A nanobody against a helix-turn-helix regulator from Mucilaginibacter

The target was this helix-turn-helix transcriptional regulator sequence: MANHKKAEFAATDQDLSMVAKALSHPARIAIMRILAQHKHFTCGEIVEILPLAQPTVSHHLKELMDARLITVAIDGKKSLYDVNWPTWNRYTAQFENMLSAINNAEQKVG

The starting binder was this nanobody: QVQLVESGGGVVQAGGSLRLSCAASGSDIFVITMAWYRQAPGNVRRLVAAIDLVLGSTNYEDSVRGRFTISRDNAENTVSLQMNSLKPEDTAIYYCNVVVLNFSRGKKEQSWGQGTQVTVSS

Predicted starting complex, target first:
């Protein structure tokens, strides 16, 4: 059966929605802050930093990967996680543009 | 290796205030928590206040709750302990403590400052 294409919103609104959903859990916000401070974290190292069990950390890493906010590289038997800086920088620019547009609408009179 | 730079401390009259500062630095480390412990003469070293630099949560010994405030400063891996309404019982050597993830050894490690004397006169 051919895939039914849903009605789509603008690509930037879809990106903003995906990022907001991915960051809708405090653990995932914390993981992003951890990964921004150093390169090539393992899941085990994140588990050492956060008060969360390894399966919970693994789940959150998957959610962040699905939103393309982080990347994984294989180094021997280890998975190394990093911030996806190109995607993060694009998303923050899109958020800044959206916030500016909304704020400008408030500022205008008439 | 972790380097800790402590400052503050001294002599103050009961009811007065002091502010301690501690900055942690080092290569290949990730600072997780910073804390202040104190040791009065003849006693063991005990936790006074701690802050989780990742989660932002704080923890205080009951006897200082409401009088002392631990906070992070604008400088990287730097914390302060604001000590108000000081009592003679607060007289002790105050030690900065840091818990880091050491990337080279792949595990958490603690480091201690040299200690700062706080003396509260009646």
């Amino acid at each position: 059966m051919a895939n039914h294409k849903k009605a789509e919103f603008a690509a930037t609104d879809q990106d903003l929605s995906m990022v907001a959903k991915a960051l809708s859990h405090p653990a995932r916000i914390a993981i992003m802050r951890i990964l921004a401070q150093h390169k090539h974290f393992t899941c085990g190292e994140i588990v050492e930093i956060l008060p969360l069990a390894q399966p919970t950390v693994s789940h959150h890493l998957k959610e962040l990967m699905d939103a393309r906010l982080i990347t994984v590289a294989i180094d021997g038997k280890k998975s190394l996680y990093d911030v996806n800086w190109p995607t993060w920088n694009r998303y923050t620019a899109q958020f800044e543009n959206m916030l500016s547009a909304i704020n400008n609408a408030e500022q205008k009179v008439g | 290796q972790v380097q800790l730079v402590e400052s503050g401390g001294g002599v103050v009259q009961a009811g007065g205030s002091l502010r301690l500062s501690c900055a942690a630095s080092g290569s290949d480390i990730f600072v997780i928590t910073m804390a202040w412990y104190r040791q009065a003469p003849g006693n063991v070293r005990r936790l006074v206040a701690a802050i989780d630099l990742v989660l932002g949560s704080t923890n205080y010994e009951d006897s200082v709750r409401g009088r002392f405030t631990i906070s992070r400063d604008n400088a990287e891996n730097t914390v302060s302990l604001q000590m108000n309404s000081l009592k003679p019982e607060d007289t002790a050597i105050y030690y900065c403590n840091v818990v880091v993830l050491n990337f080279s050894r792949g595990k958490k490690e603690q480091s201690w400052g040299q200690g700062t004397q706080v003396t509260v006169s009646s």

The site comprised the target's Ala30, Arg33, Ile34, Gln37, Glu45, Glu48 and Ile49 in helices, and His38, Phe41, Leu50 and Pro51 in loops. Every structure and outcome here was computed, and none was measured at the bench. Numbering is sequential along each chain, with no antibody scheme applied. Each variant was built on the best design so far, the incumbent, and compared with it.

We began in the binder's CDR2 with p.Gly56Leu, where the glycine had no steady contact with the target. The variant was predicted to bind better and became the incumbent. Leu56 packed against the target's Arg33. Arginine has a nonpolar stretch beneath its charged tip, and the leucine probably covered surface that glycine had left bare.

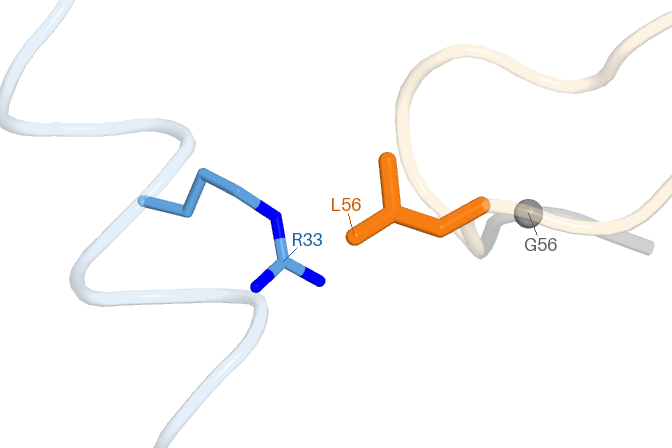
The substitution p.Gly56Leu is shown beside target Arg33, with the old residue gray, the new one orange and the target blue. Each close-up shows one of several predicted models, with close polar atoms joined by dashes; some don't hold up in repeat predictions, and the text doesn't count them.

In CDR3, p.Leu101Ile changed a leucine that rested on the target's Glu45, Glu48 and Ile49. The calculation strongly disfavored it. Ile101 kept the latter two contacts but lost Glu45, although the binder's Lys108 gained a hydrogen bond to the Glu48 backbone. Isoleucine branches closer to the main chain than leucine, so shape seemed to matter here beyond hydrophobicity.

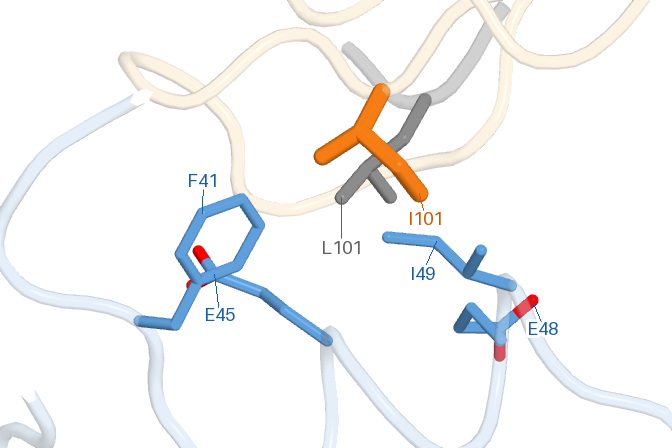
Here p.Leu101Ile appears with target Phe41, Glu45, Glu48 and Ile49.

Further along CDR3, p.Lys108Asp replaced a lysine that only grazed the target's Glu48 in the incumbent. This was predicted to impair binding severely, and no reliable pose emerged. The likely reason was electrostatic: a positive charge beside an acidic patch had become negative.

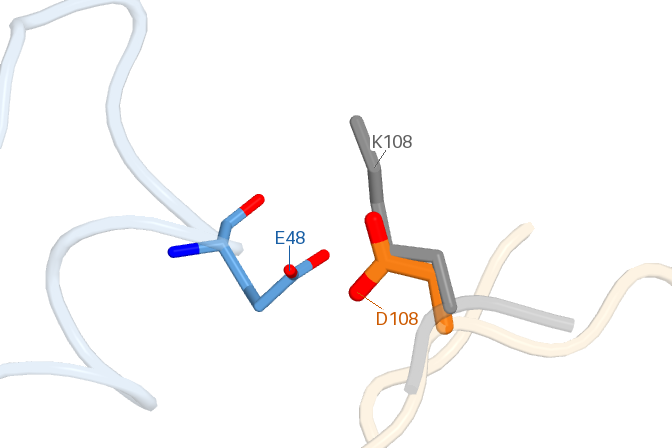
The substitution p.Lys108Asp is overlaid on the incumbent's pose near target Glu48.

Two CDR3 substitutions came together, p.Phe103Ile and p.Gly106Asp. The phenylalanine lay against the target's His38, Phe41 and Glu45, while the glycine brushed Glu48. The variant was expected to be a weaker binder. Ile103 retained only His38, and Asp106 pressed against the like-charged Glu45. New contacts from the binder's Ile29 and Phe30 to His38, and from Lys108 to the Glu48 backbone, did not compensate. Lost packing and repulsion could each have contributed.

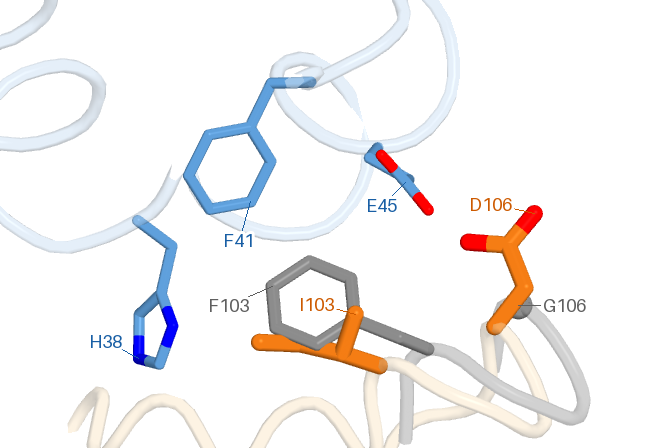
Both p.Phe103Ile and p.Gly106Asp are drawn with target His38, Phe41 and Glu45.

The next variant combined p.Leu56Phe, p.Phe103Trp, p.Gly106Asp and p.Lys108Asp. It altered the leucine on target Arg33, the ring on His38, Phe41 and Glu45, and two residues at the edge of Glu48. It was predicted to bind far worse and could not be placed with confidence. Asp108 had done as much alone, so we learned little about the larger aromatics.

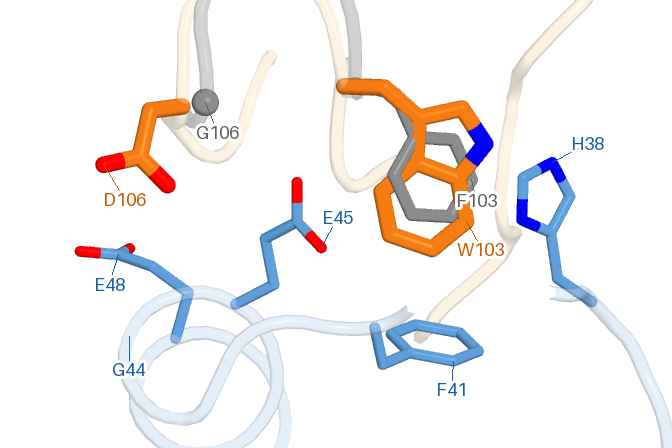
The substitutions p.Phe103Trp and p.Gly106Asp are overlaid on the incumbent's pose by target His38, Phe41, Glu45 and Glu48.

Then came p.Ile32Tyr in CDR1, p.Val54Met and p.Leu55Arg in CDR2, and p.Gly106Ser. Ile32 touched the target's Ile49, Leu55 its Pro51, and Gly106 just reached Glu48. Val54 packed on target Ile34 and Ile49 and made a backbone hydrogen bond to Arg33. The calculation heavily disfavored this set, leaving the pose uncertain. Added bulk and charge on a nonpolar surface may have spoiled the fit, but no one substitution could be blamed.

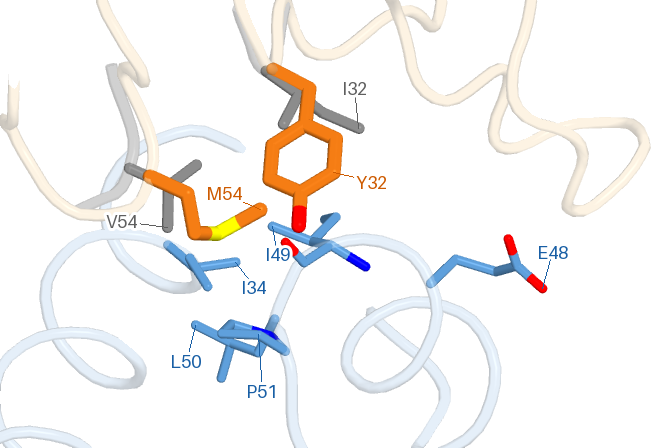
The incumbent's pose carries overlaid p.Val54Met and p.Ile32Tyr near target Ile34, Ile49, Leu50 and Pro51.

Another variant joined p.Asp28Arg and p.Phe30Gln in CDR1 with p.Leu56Tyr and p.Gly106Leu. Asp28 had no steady partner, whereas Phe30 packed among the target's Ile34, Gln37, Phe41 and Ile49. Leu56 lay on Arg33, and Gly106 skimmed Glu48. A much weaker binder was expected, with no dependable pose. Losing the well-surrounded ring at 30 was a plausible cause, though it was not tested separately.

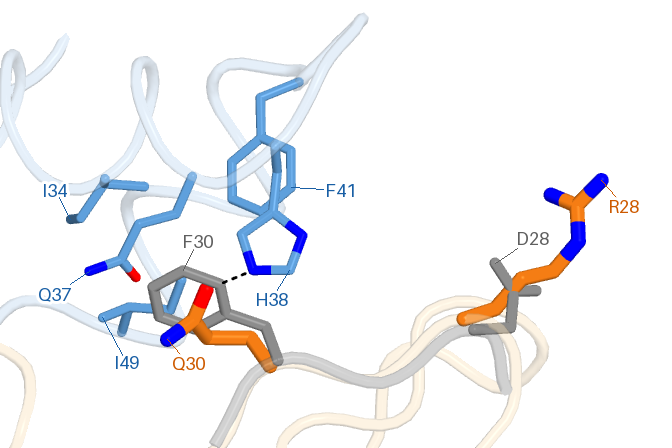
Target Ile34, Gln37, His38, Phe41 and Ile49 are shown with p.Phe30Gln and p.Asp28Arg.

The substitutions p.Phe30Arg, p.Val54Glu, p.Leu101Arg and p.Gly106His replaced three nonpolar residues that all touched the target's Ile49, along with the glycine near Glu48. They were predicted to impair binding greatly, and the complex had no trustworthy arrangement. Charged groups are costly to take out of water, which probably made this combination a poor match for the hydrophobic patch.

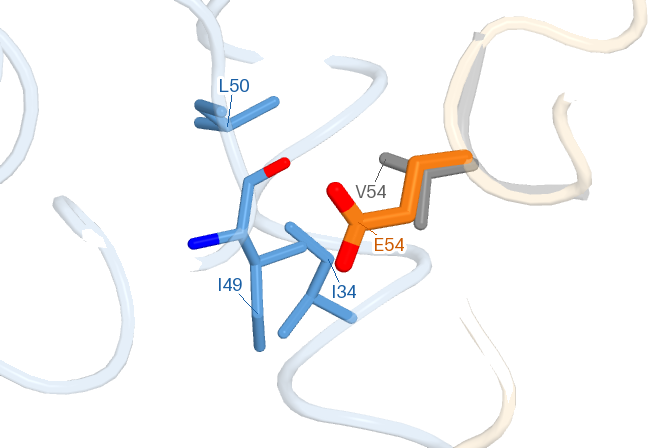
Here p.Val54Glu is overlaid on the incumbent's pose beside target Ile34, Ile49 and Leu50.

Next were p.Phe30Ile, p.Ile32Pro, p.Leu55Phe and p.Phe103Tyr. Both phenylalanines had contacted the target's Phe41, while Ile32 met Ile49 and Leu55 met Pro51. This variant was predicted to bind much worse, and its placement was unresolved. The side chains remained largely nonpolar, so altered shapes or proline's constraint on the backbone may have been responsible.

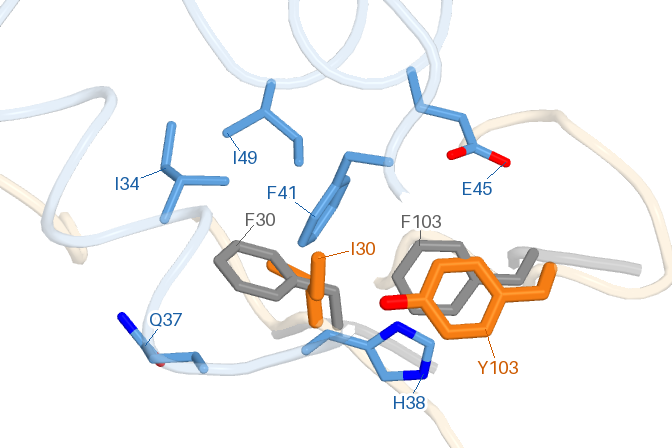
The substitutions p.Phe30Ile and p.Phe103Tyr are overlaid on the incumbent's pose among target Ile34, His38, Phe41, Glu45 and Ile49.

On its own, p.Phe103Tyr added a hydroxyl to the ring that lay on target His38, Phe41 and Glu45. The calculation disfavored it. Tyr103 hydrogen-bonded to His38 and still packed on His38 and Phe41 but, like Ile103, lost Glu45. The new bond apparently did not repay the lost packing.

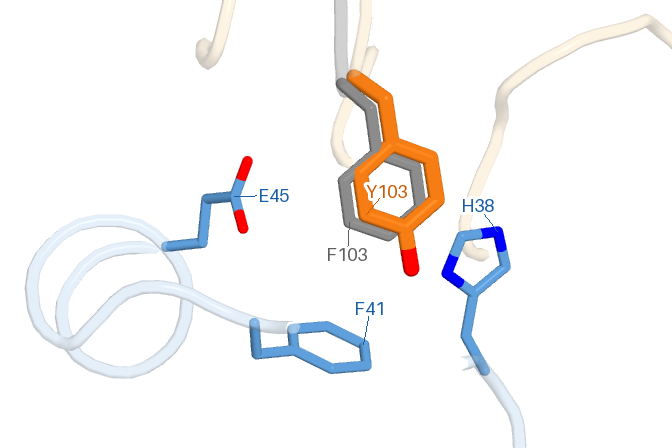
The substitution p.Phe103Tyr is shown with target His38, Phe41 and Glu45.

Also tried alone was p.Leu56Phe, at the leucine covering target Arg33. Predicted binding was essentially unchanged, and the incumbent stayed. Phe56 packed on the same arginine, and the binder's Lys108 gained a hydrogen bond to the Glu48 backbone. Either hydrophobic side chain seemed able to provide the cover.

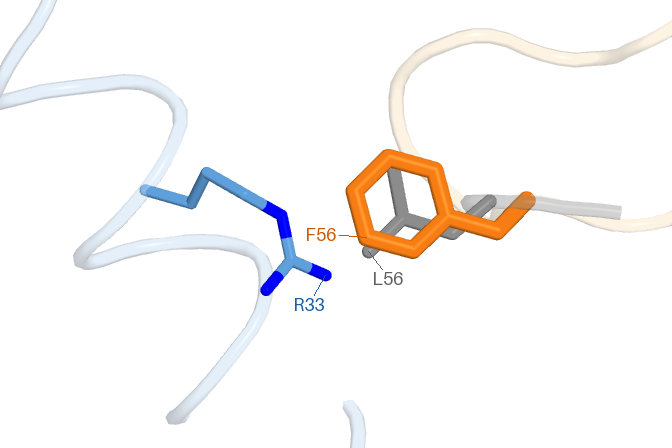
Here p.Leu56Phe appears next to target Arg33.

With p.Gly106Ala, a methyl group was added where glycine had scarcely met the target's Glu48. The calculation showed no real preference, so the glycine remained. Ala106 only brushed Glu45 and Glu48, suggesting room for a small side chain but little reward for a methyl.

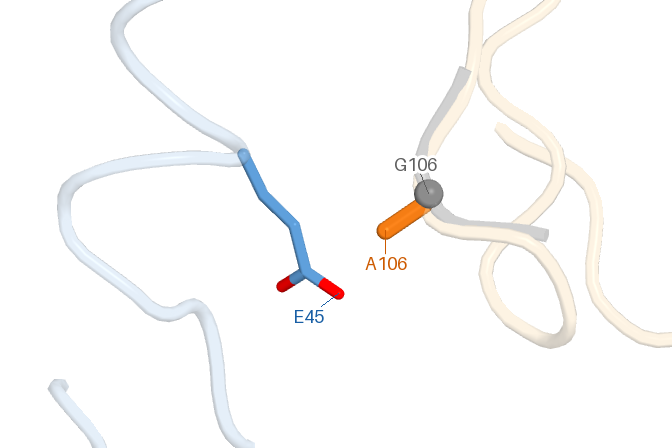
The substitution p.Gly106Ala is drawn near target Glu45.

A further variant carried p.Met34Leu in CDR1 and p.Val99Glu, p.Gly106Ser and p.Lys108Arg in CDR3. The binder's Met34 and Val99 had no steady target contact, and the other two lightly touched Glu48. It was predicted to improve binding, and all four substitutions entered the incumbent. Ser106 packed on the target's Glu45 and hydrogen-bonded to it. Arg108 packed on Glu48, with hydrogen bonds involving both its own backbone and the glutamate's. Leu34 and Glu99 still had no steady partner. A hydroxyl and a positive charge suit an acidic surface, making 106 and 108 the likelier contributors, though neither was isolated.

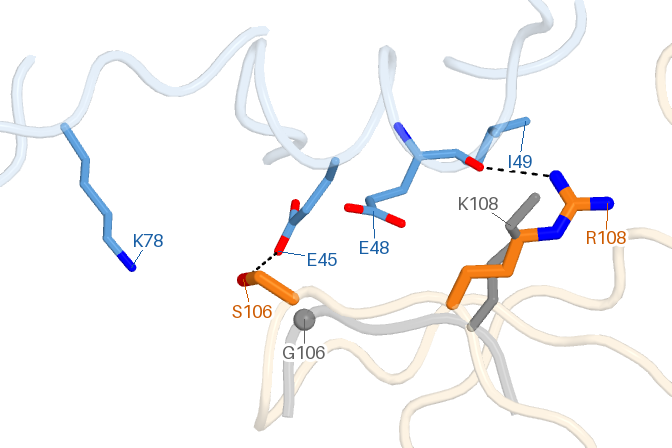
Both p.Lys108Arg and p.Gly106Ser are shown with target Glu45, Glu48, Ile49 and Lys78.

The set p.Asp28Gly, p.Leu34Met, p.Leu53Phe and p.Glu99Thr changed binder residues that all lacked steady target contacts. It was predicted to bind about as well as the incumbent and was not kept. The replacements made no steady contacts either. Since Leu34 and Glu99 were given up without evident cost, this supported the inference that the preceding gain had come from 106 and 108.

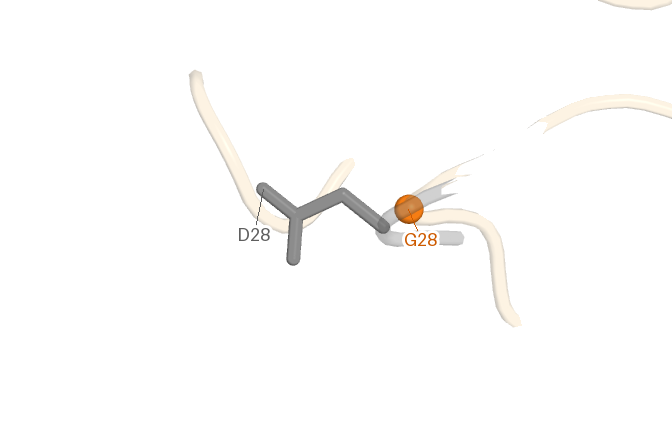
The substitution p.Asp28Gly is shown with no target residue near enough to draw.

In CDR2, p.Asp52Asn accompanied p.Val54Gln. Asp52 had no steady contact, while Val54 at this stage packed on target Ile49 and made its backbone hydrogen bond to Arg33. The variant was expected to be a stronger binder and became the incumbent. Gln54 kept both interactions, packed on target Ile34 and hydrogen-bonded to Gln37. The binder's Phe30 lost its contact with Ile34, and its Lys107 gained a salt bridge to Glu48. Glutamine probably fitted because it offered a nonpolar stem and a neutral polar tip. Asn52 gained no steady contact, but removing a negative charge there may also have helped.

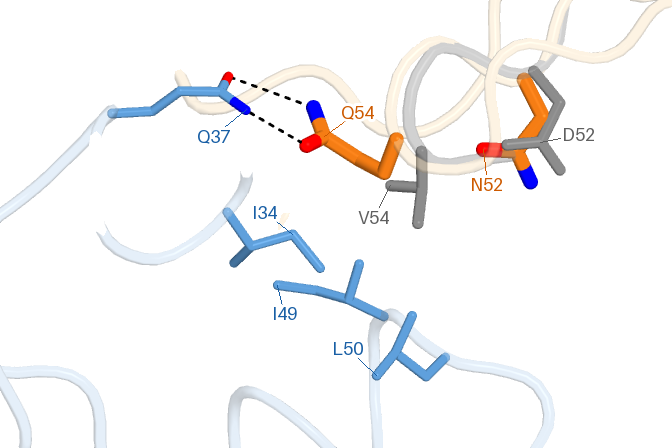
Target Ile34, Gln37, Ile49 and Leu50 are drawn with p.Val54Gln and p.Asp52Asn.

We then had p.Phe30Asp, p.Phe103Tyr, p.Ser106Glu and p.Arg108Lys. Phe30 lay on the target's Gln37, Phe41 and Ile49, Phe103 on His38, Phe41 and Glu45, and Ser106 and Arg108 bonded to Glu45 and Glu48 respectively. The combination was strongly disfavored by the calculation and gave no credible pose. One acid facing hydrophobic residues and another beside Glu45 were likely liabilities, and Tyr103 had already been disfavored alone.

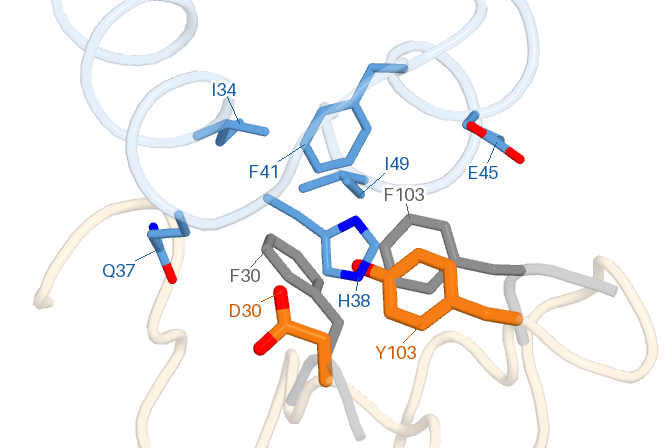
The substitutions p.Phe30Asp and p.Phe103Tyr are overlaid on the incumbent's pose by target Gln37, His38, Phe41, Glu45 and Ile49.

The pair p.Phe30Gly and p.Ser106Tyr replaced the ring on target Gln37, Phe41 and Ile49 and the serine bonded to Glu45. It was predicted to bind far worse, with no settled pose. Glycine may have left a hollow and tyrosine may have crowded the glutamate, but their effects could not be separated.

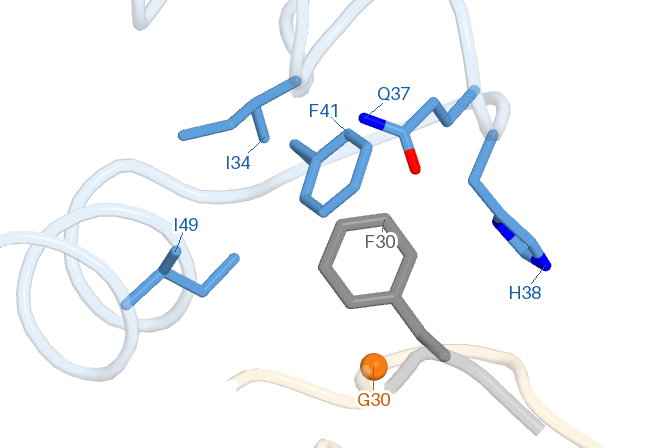
Here p.Phe30Gly is overlaid on the incumbent's pose near target Ile34, Gln37, Phe41 and Ile49.

The best design overall therefore carried p.Met34Leu, p.Asp52Asn, p.Val54Gln, p.Gly56Leu, p.Val99Glu, p.Gly106Ser and p.Lys108Arg. It was predicted to bind far better than the starting nanobody, through a confidently modelled interface in which the binder's Asp28 also hydrogen-bonded to target His38.

Its sequence was: QVQLVESGGGVVQAGGSLRLSCAASGSDIFVITLAWYRQAPGNVRRLVAAINLQLLSTNYEDSVRGRFTISRDNAENTVSLQMNSLKPEDTAIYYCNVEVLNFSRSKREQSWGQGTQVTVSS

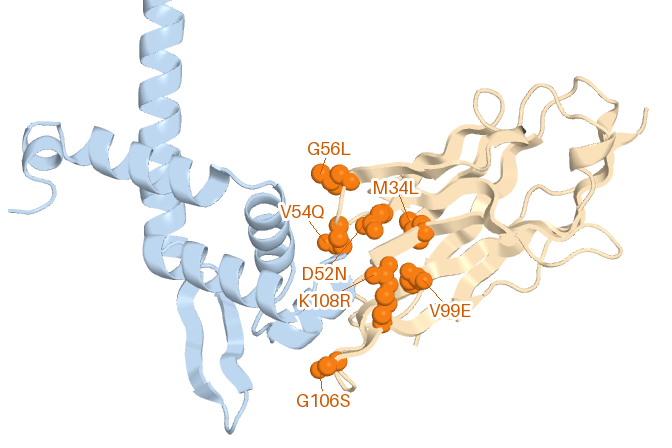
The final complex is shown with the target pale blue, the binder pale orange and the side chains that differ from the start as orange spheres.

What, then, did this target want? The predictions favored a hydrophobic core, with the binder's Phe30, Ile32 and Leu55 covering the target's Phe41, Ile49 and Pro51, and Leu101 and Phe103 packing around Phe41 and Glu45. Even conservative changes at 101 and 103 were disfavored. Every variant that replaced Phe30 was predicted to bind far worse, although all carried other substitutions, as did those at 32 and 55.

Around that core, the predictions favored leucine or phenylalanine at 56 against target Arg33 and, alongside Asn52, glutamine at 54 reaching Gln37. Facing the target's Glu45 and Glu48, they favored a small hydrogen-bond donor at 106 together with positive residues at 107 and 108. They argued against acids at 106 or 108, against charges in the hydrophobic core, and against giving up close packing for an extra hydrogen bond.